Designing a minibinder against bacterial Omega-protein

The site on Omega-protein is a largely helical surface in which aliphatic and aromatic side chains lie beside charged and polar ones. A binder must cover the nonpolar parts while leaving any buried polar group a partner to replace the water it loses. All structures and binding outcomes described here come from computational prediction, and none has been measured.

Target sequence: MKLVIAEKPSVAISIAKVIGANKKKDGYYEGNGYRVSWCVGHLIQMANPDVYDEKYAKWNMADLPIIPKDYKYEVAKSTKKQFAILKKLLNDKELDTVINACDAGREGESIFRLVYNQANCKKKMKRLWISSMEDSAIKEGFDHLKDGKDYDNLFESAQARAIADWLVGMNVSRLYSCLYK

Starting binder, 68 residues: MDEEEEEEEAERFFRNGFSEKDSEDYFRNLIDRWMKKNGAKDAIEFLEDEIREFVDYPIEKDDEERKR

Predicted complex (target, then binder):
Amino acid sequence: MKLVIAEKPSVAISIAKVIGANKKKDGYYEGNGYRVSWCVGHLIQMANPDVYDEKYAKWNMADLPIIPKDYKYEVAKSTKKQFAILKKLLNDKELDTVINACDAGREGESIFRLVYNQANCKKKMKRLWISSMEDSAIKEGFDHLKDGKDYDNLFESAQARAIADWLVGMNVSRLYSCLYK
Amino acid sequence: MDEEEEEEEAERFFRNGFSEKDSEDYFRNLIDRWMKKNGAKDAIEFLEDEIREFVDYPIEKDDEERKR
Repeated sequence: MKLVIAEKPSVAISIAKVIGANKKKDGYYEGNGYRVSWCVGHLIQMANPDVYDEKYAKWNMADLPIIPKDYKYEVAKSTKKQFAILKKLLNDKELDTVINACDAGREGESIFRLVYNQANCKKKMKRLWISSMEDSAIKEGFDHLKDGKDYDNLFESAQARAIADWLVGMNVSRLYSCLYK
Repeated sequence: MDEEEEEEEAERFFRNGFSEKDSEDYFRNLIDRWMKKNGAKDAIEFLEDEIREFVDYPIEKDDEERKR
């Protein structure tokens, strides 16, 4: 059995129709050896500084710079229900392959990989890399699925960008606030 | 360290065209150029060092002035 995860529900519906996964379930479609589910944009966010140490809840010059040893991620409150569904699907014993069908690009790679990592999934990963949602493009994409490993560098780049944005935002904002209160 | 001196150095630093947004844009552009040239590997370690220098500048200057 194979699991397809799209970036949003509308994309998941389009894919499910093309591949014959027509049975609606709670949080996914099922059929023809497939399950098709979806993200709702980003489900996983970077932890705020106070998760690393309570002292960071208050903005003090003496506590800068804030540079974690290991960057932490958490499930956003608004998306906990959908993440729980995805985690259950990703860890199903009958699942042999998960297919990343999030939008082709750094953001879509990040949306998917952060969910995959947060769910602690170890299943084989494939990539549906298409730029069109026409039925023929979806069909052709499923005939030529890419190895998920071919996109590791793209994810690494997206992750580095997200961490960089976090570091700059958290440290620069706090520094300027402390200097100009 | 004289707080007045610290404030003057911070203002001089920011008056060189570095508002809060300018500083954020500077670092984002810096990391973008670095990753384009070197890839994503070690990019965060590079940026962490740059952020440390950026934030610690007044503290390092204070230590040197204490030797006066």

The starting binder meets the target mainly through its second and third helices. Each mutant is compared with the parent sequence, meaning the best design up to that point.

(1) The mutant E24K, D32E, D56E is expected to be a stronger binder. K24 keeps the old contact with target V168 and V172 and adds a hydrogen bond to S173, as does binder E20. E32 preserves the salt bridge to target R161, binder R28 no longer crowds that like charge, and position 56 stays off the interface. Better polar pairing may explain the gain, and all three mutations enter the parent sequence.

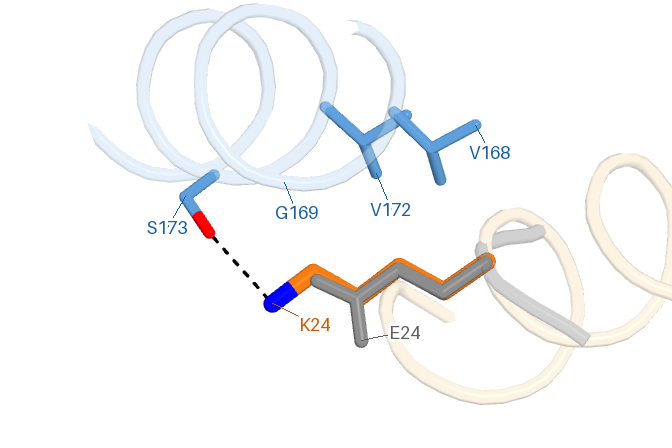
E24K beside target V168, V172 and S173, with the old side chain gray, the new one orange and target residues blue. Only one of the repeated predictions is pictured each time, with dashes for its possible hydrogen bonds; a bond that most other predictions lack is treated as absent in the text.

(2) With F27I and E48K, a much weaker binder is expected, and no reliable complex emerges. In the parent sequence, F27 rests on target V168, while E48 touches I67 and hydrogen-bonds to Y71. Losing the ring or reversing the charge could be responsible.

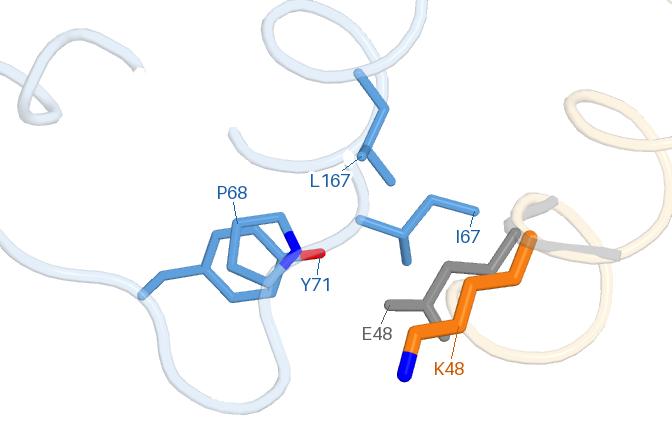
E48K near target I67, Y71 and L167.

(3) F14H, S19T and E48I give what is expected to be a far weaker binder. F14 lay against target Y176 and Y180, whereas the more polar H14 only grazes Y180. T19 keeps the backbone hydrogen bond to Y176. I48 still touches target I67 but cannot hydrogen-bond to Y71, which binder I44 also leaves. Either aromatic patch could account for the loss.

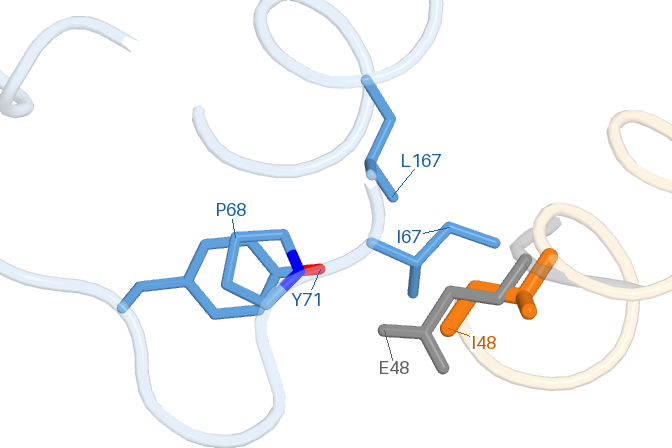
E48I near target I67, Y71 and L167.

(4) Predicted binding is much weaker for F18E, E20M, E32Y and I44K, with no dependable placement on the target. The mutations remove the side chains that paired with target S173 and R161, and alter the loop beside Y176. They also put a charge where I44 met target Y71, A160, I163 and A164, a plausible penalty on so nonpolar a patch.

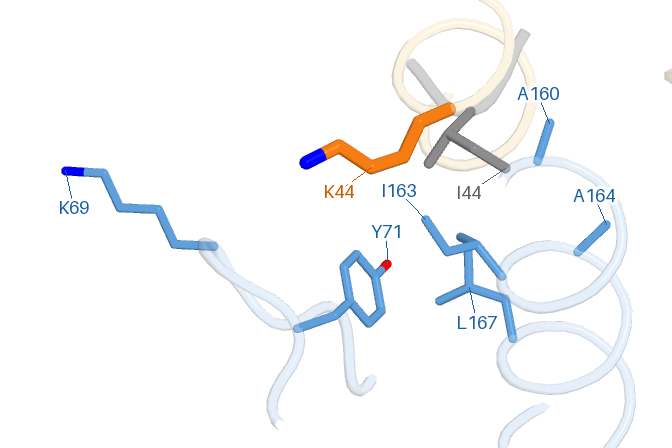
I44K among target Y71, A160, I163 and A164.

(5) The mutant R28S, A40L, I44F is also expected to be a much weaker binder, and its position is uncertain. Serine cannot form the salt bridge R28 made with target D165. The larger side chains may crowd helix 3, where A40 sat against target E156 and S157, and I44 against A160 and A164.

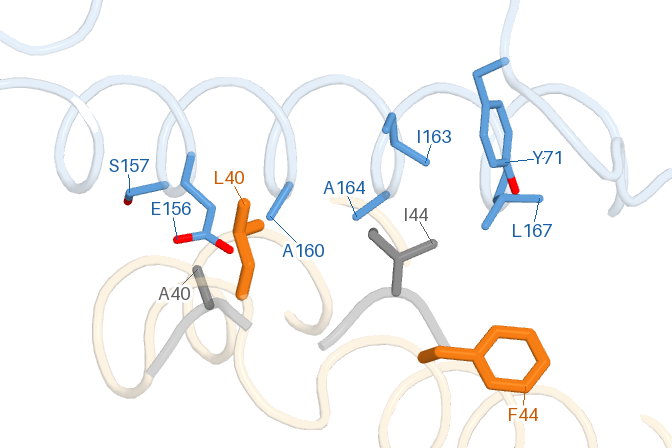
I44F and A40L, laid onto the earlier design's pose, near target E156, S157, A160 and A164.

(6) Combining F14M, E20D, E32D and M35K is expected to yield a far weaker binder, again without a trustworthy complex. Position 14 loses its ring, and the shorter acids may not reach target S173 and R161. M35 lay against target A160 and R161, where a lysine could meet repulsion.

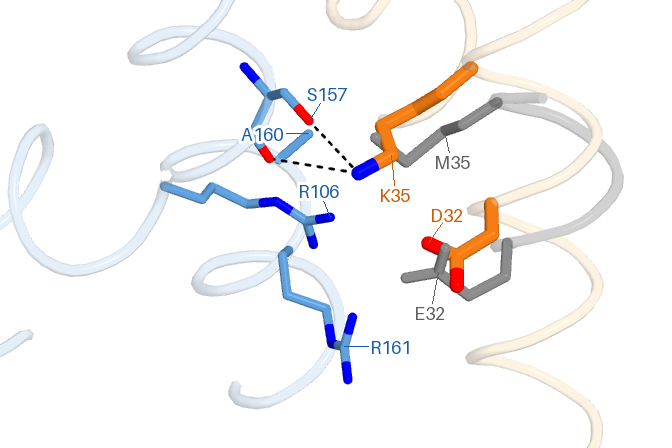
M35K and E32D near target S157, A160 and R161.

(7) A much weaker binder is expected from A10P, I44V, L47N and V55I, and the complex cannot be placed with confidence. Proline may disrupt helix 1 near target Y180, and valine offers less bulk at position 44. Asparagine brings a polar amide to where L47 covered target A164, L167 and V168. The effect of enlarging V55, beside target L64 and P65, cannot be separated from these.

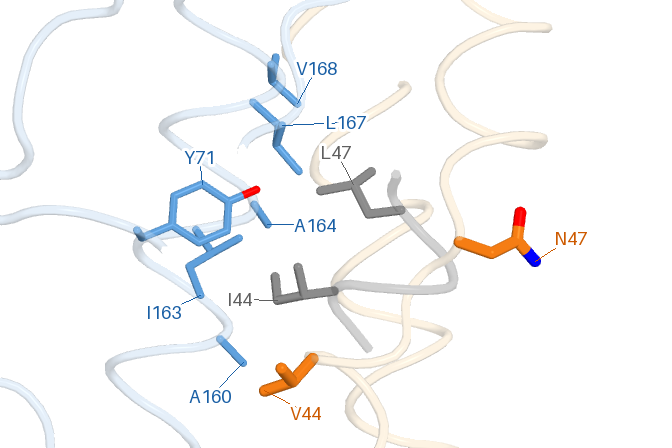
I44V and L47N near target I163, A164, L167 and V168.

(8) I31F with D62H is expected to make a stronger binder. I31 touched only target A164, but the phenyl ring extends across A160 and R161 too. Position 62 has no persistent contact before or after. The wider coverage probably outweighs the contacts lost by binder F13, M35 and I44, with target L179, R161 and Y71 respectively. Both mutations are carried forward.

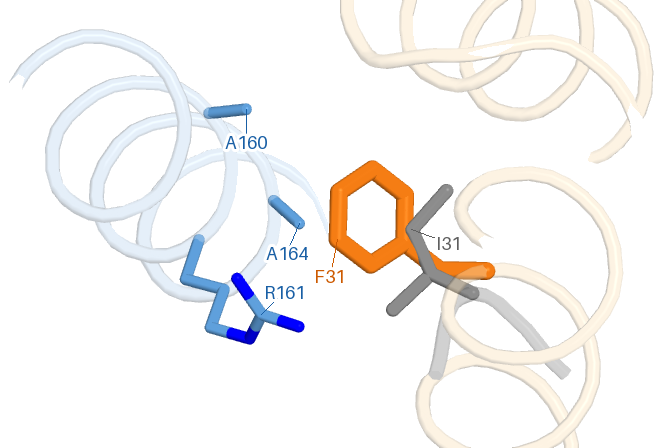
I31F against target A160, R161 and A164.

(9) The mutant F18G, I44L, K61V is expected to bind about as well as the parent sequence, which is retained. G18 keeps the hydrogen bond to target Y176, since it uses the backbone. L44 covers target A160, I163 and A164 as isoleucine did, and position 61 stays clear. Binder I51 gains target L167, while E48 loses its bond to Y71.

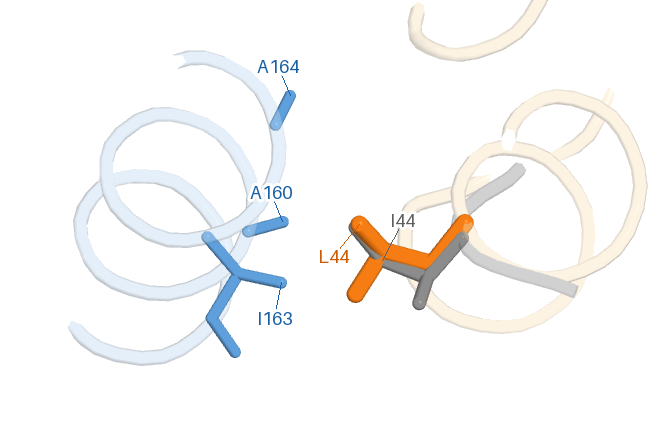
I44L against target A160, I163 and A164.

(10) A stronger binder is expected when F18G and I44L are joined by A40P and P58V. Positions 18 and 44 keep their contacts. P40 settles against target E156, and V58 against L175 and L179, all only brushed before. Binder M35 regains target R161, and I51 takes over L167 from L47. Comparison with mutant 9 suggests that the closer fit at one or both ends of helix 3 supplies the gain. All four mutations join the parent sequence.

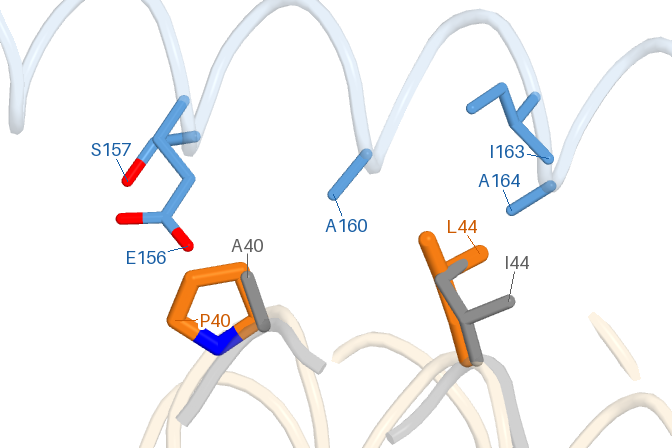
I44L and A40P near target E156, A160, I163 and A164.

(11) G18W, F31V, M35I and L47R are expected to produce a far weaker binder, with no well-defined complex. The β-branched replacements probably cover less of target A160 and R161 than F31 and M35 did. Arginine puts a charge where L47 met target A164 and V168, and tryptophan may strain the binder's loop.

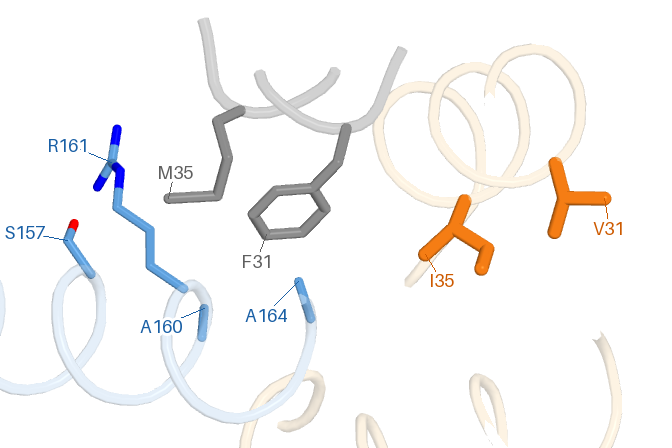
F31V and M35I, laid onto the earlier design's pose, near target A160, R161 and A164.

(12) For E48I and E50I, predicted binding is essentially unchanged, and neither is kept. I48 trades the hydrogen bond to target Y71 for contact with L167, while binder R52 leaves target I67. Position 50 remains outside the interface. This tolerance suggests that the loss in mutant 3 owed more to F14H or S19T, although the parent sequence differed.

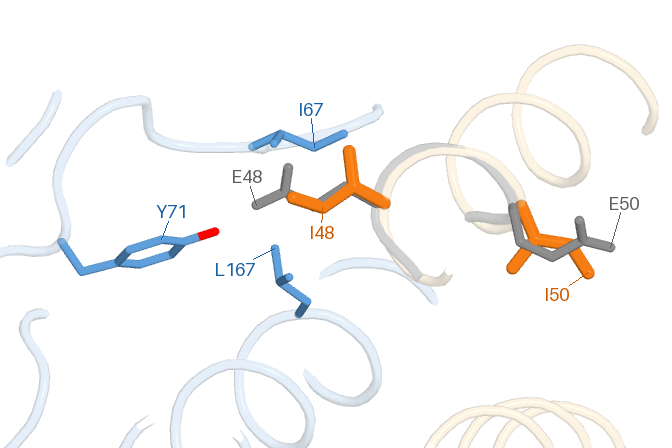
E48I and E50I, with target I67, Y71 and L167.

(13) The mutant E20Y, F31D is expected to be a weaker binder. Y20 lies along target V172, S173 and Y176 but loses the glutamate's hydrogen bond to S173, and binder S19 and K24 lose their bonds too. D31 scarcely reaches target A164 and gives up the ring's contact with A160 and R161. The added tyrosine surface apparently cannot compensate.

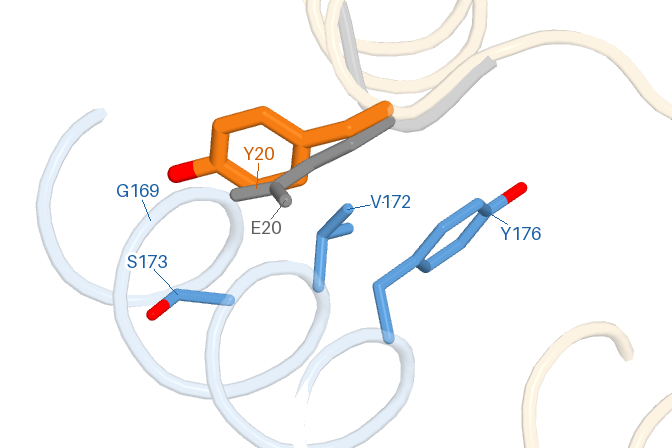
E20Y beside target V172, S173 and Y176.

(14) With I51D and V55T, the expectation is a far weaker binder. I51 covered target L167, V168 and N171, whereas aspartate makes only glancing contact. T55 still meets target L64 and P65, but the binder shifts, and its E48 and R52 lose target Y71 and I67. A carboxylate facing nonpolar surface is the likelier cause.

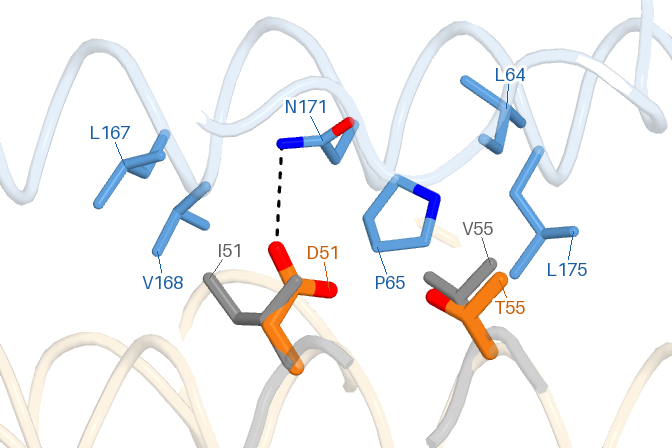
I51D and V55T near target L64, P65, L167 and N171.

(15) E48A, V55I and I59L leave expected binding about level, so the parent sequence stands. A48 touches target I67 without bonding to Y71, I55 adds N171 to L64 and P65, and L59 stays on target M61. Binder M35 and H62 lose target R161 and L179, so small gains and losses may cancel.

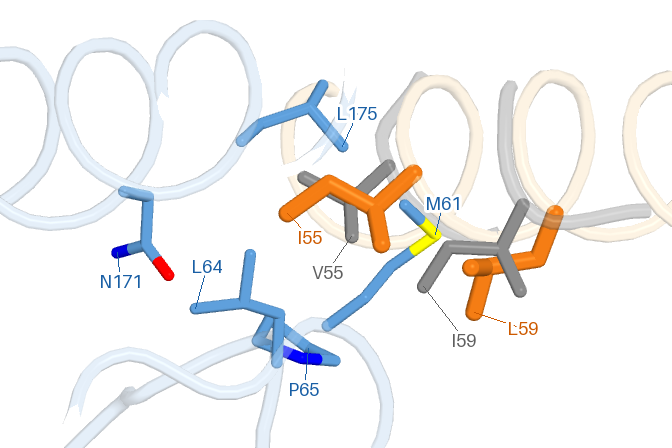
V55I and I59L near target M61, L64, P65 and N171.

(16) The mutant E45K, E48I is expected to be neither a stronger nor a weaker binder, and is not adopted. Position 45 has no lasting target contact. I48 again exchanges target Y71 for L167 as binder R52 leaves I67, supporting the view that this hydrogen bond is dispensable.

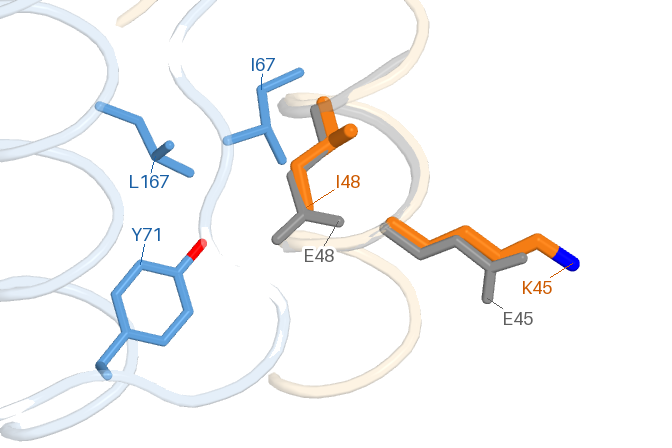
E48I and E45K, with target I67, Y71 and L167.

The best design is mutant 10, which carries F18G, E24K, I31F, D32E, A40P, I44L, D56E, P58V and D62H. It has a confidently modelled interface and is expected to be a far stronger binder than the starting design.

Final sequence: MDEEEEEEEAERFFRNGGSEKDSKDYFRNLFERWMKKNGPKDALEFLEDEIREFVEYVIEKHDEERKR

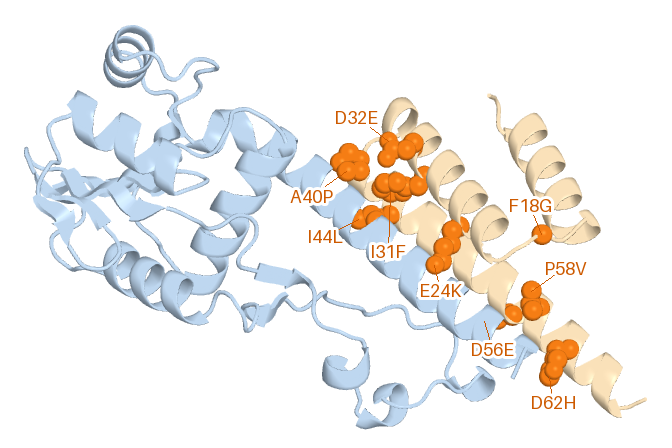
The final complex, with the target pale blue, the binder pale orange and side chains that differ from the start as orange spheres.

The predictions favor a continuous nonpolar face over target A160, I163, A164, L167, V168 and V172. The binder supplies it with phenylalanine at 27 and 31, methionine at 35, and leucine or isoleucine at 44, 47 and 51. Proline at 40 and aliphatic residues at 55, 58 and 59 extend the coverage along helix 3.

Around that face, the favored designs pair binder E20 and K24 with target S173, binder E32 with target R161, and binder S23 and the loop backbone at 18 and 19 with target Y176. Binder position 48 tolerates glutamate, isoleucine or alanine. The predictions argue against charged or polar side chains at 31, 35, 44, 47 and 51, and against losing the rings at 14, 27 and 31, though each of these changes was tested only alongside other mutations.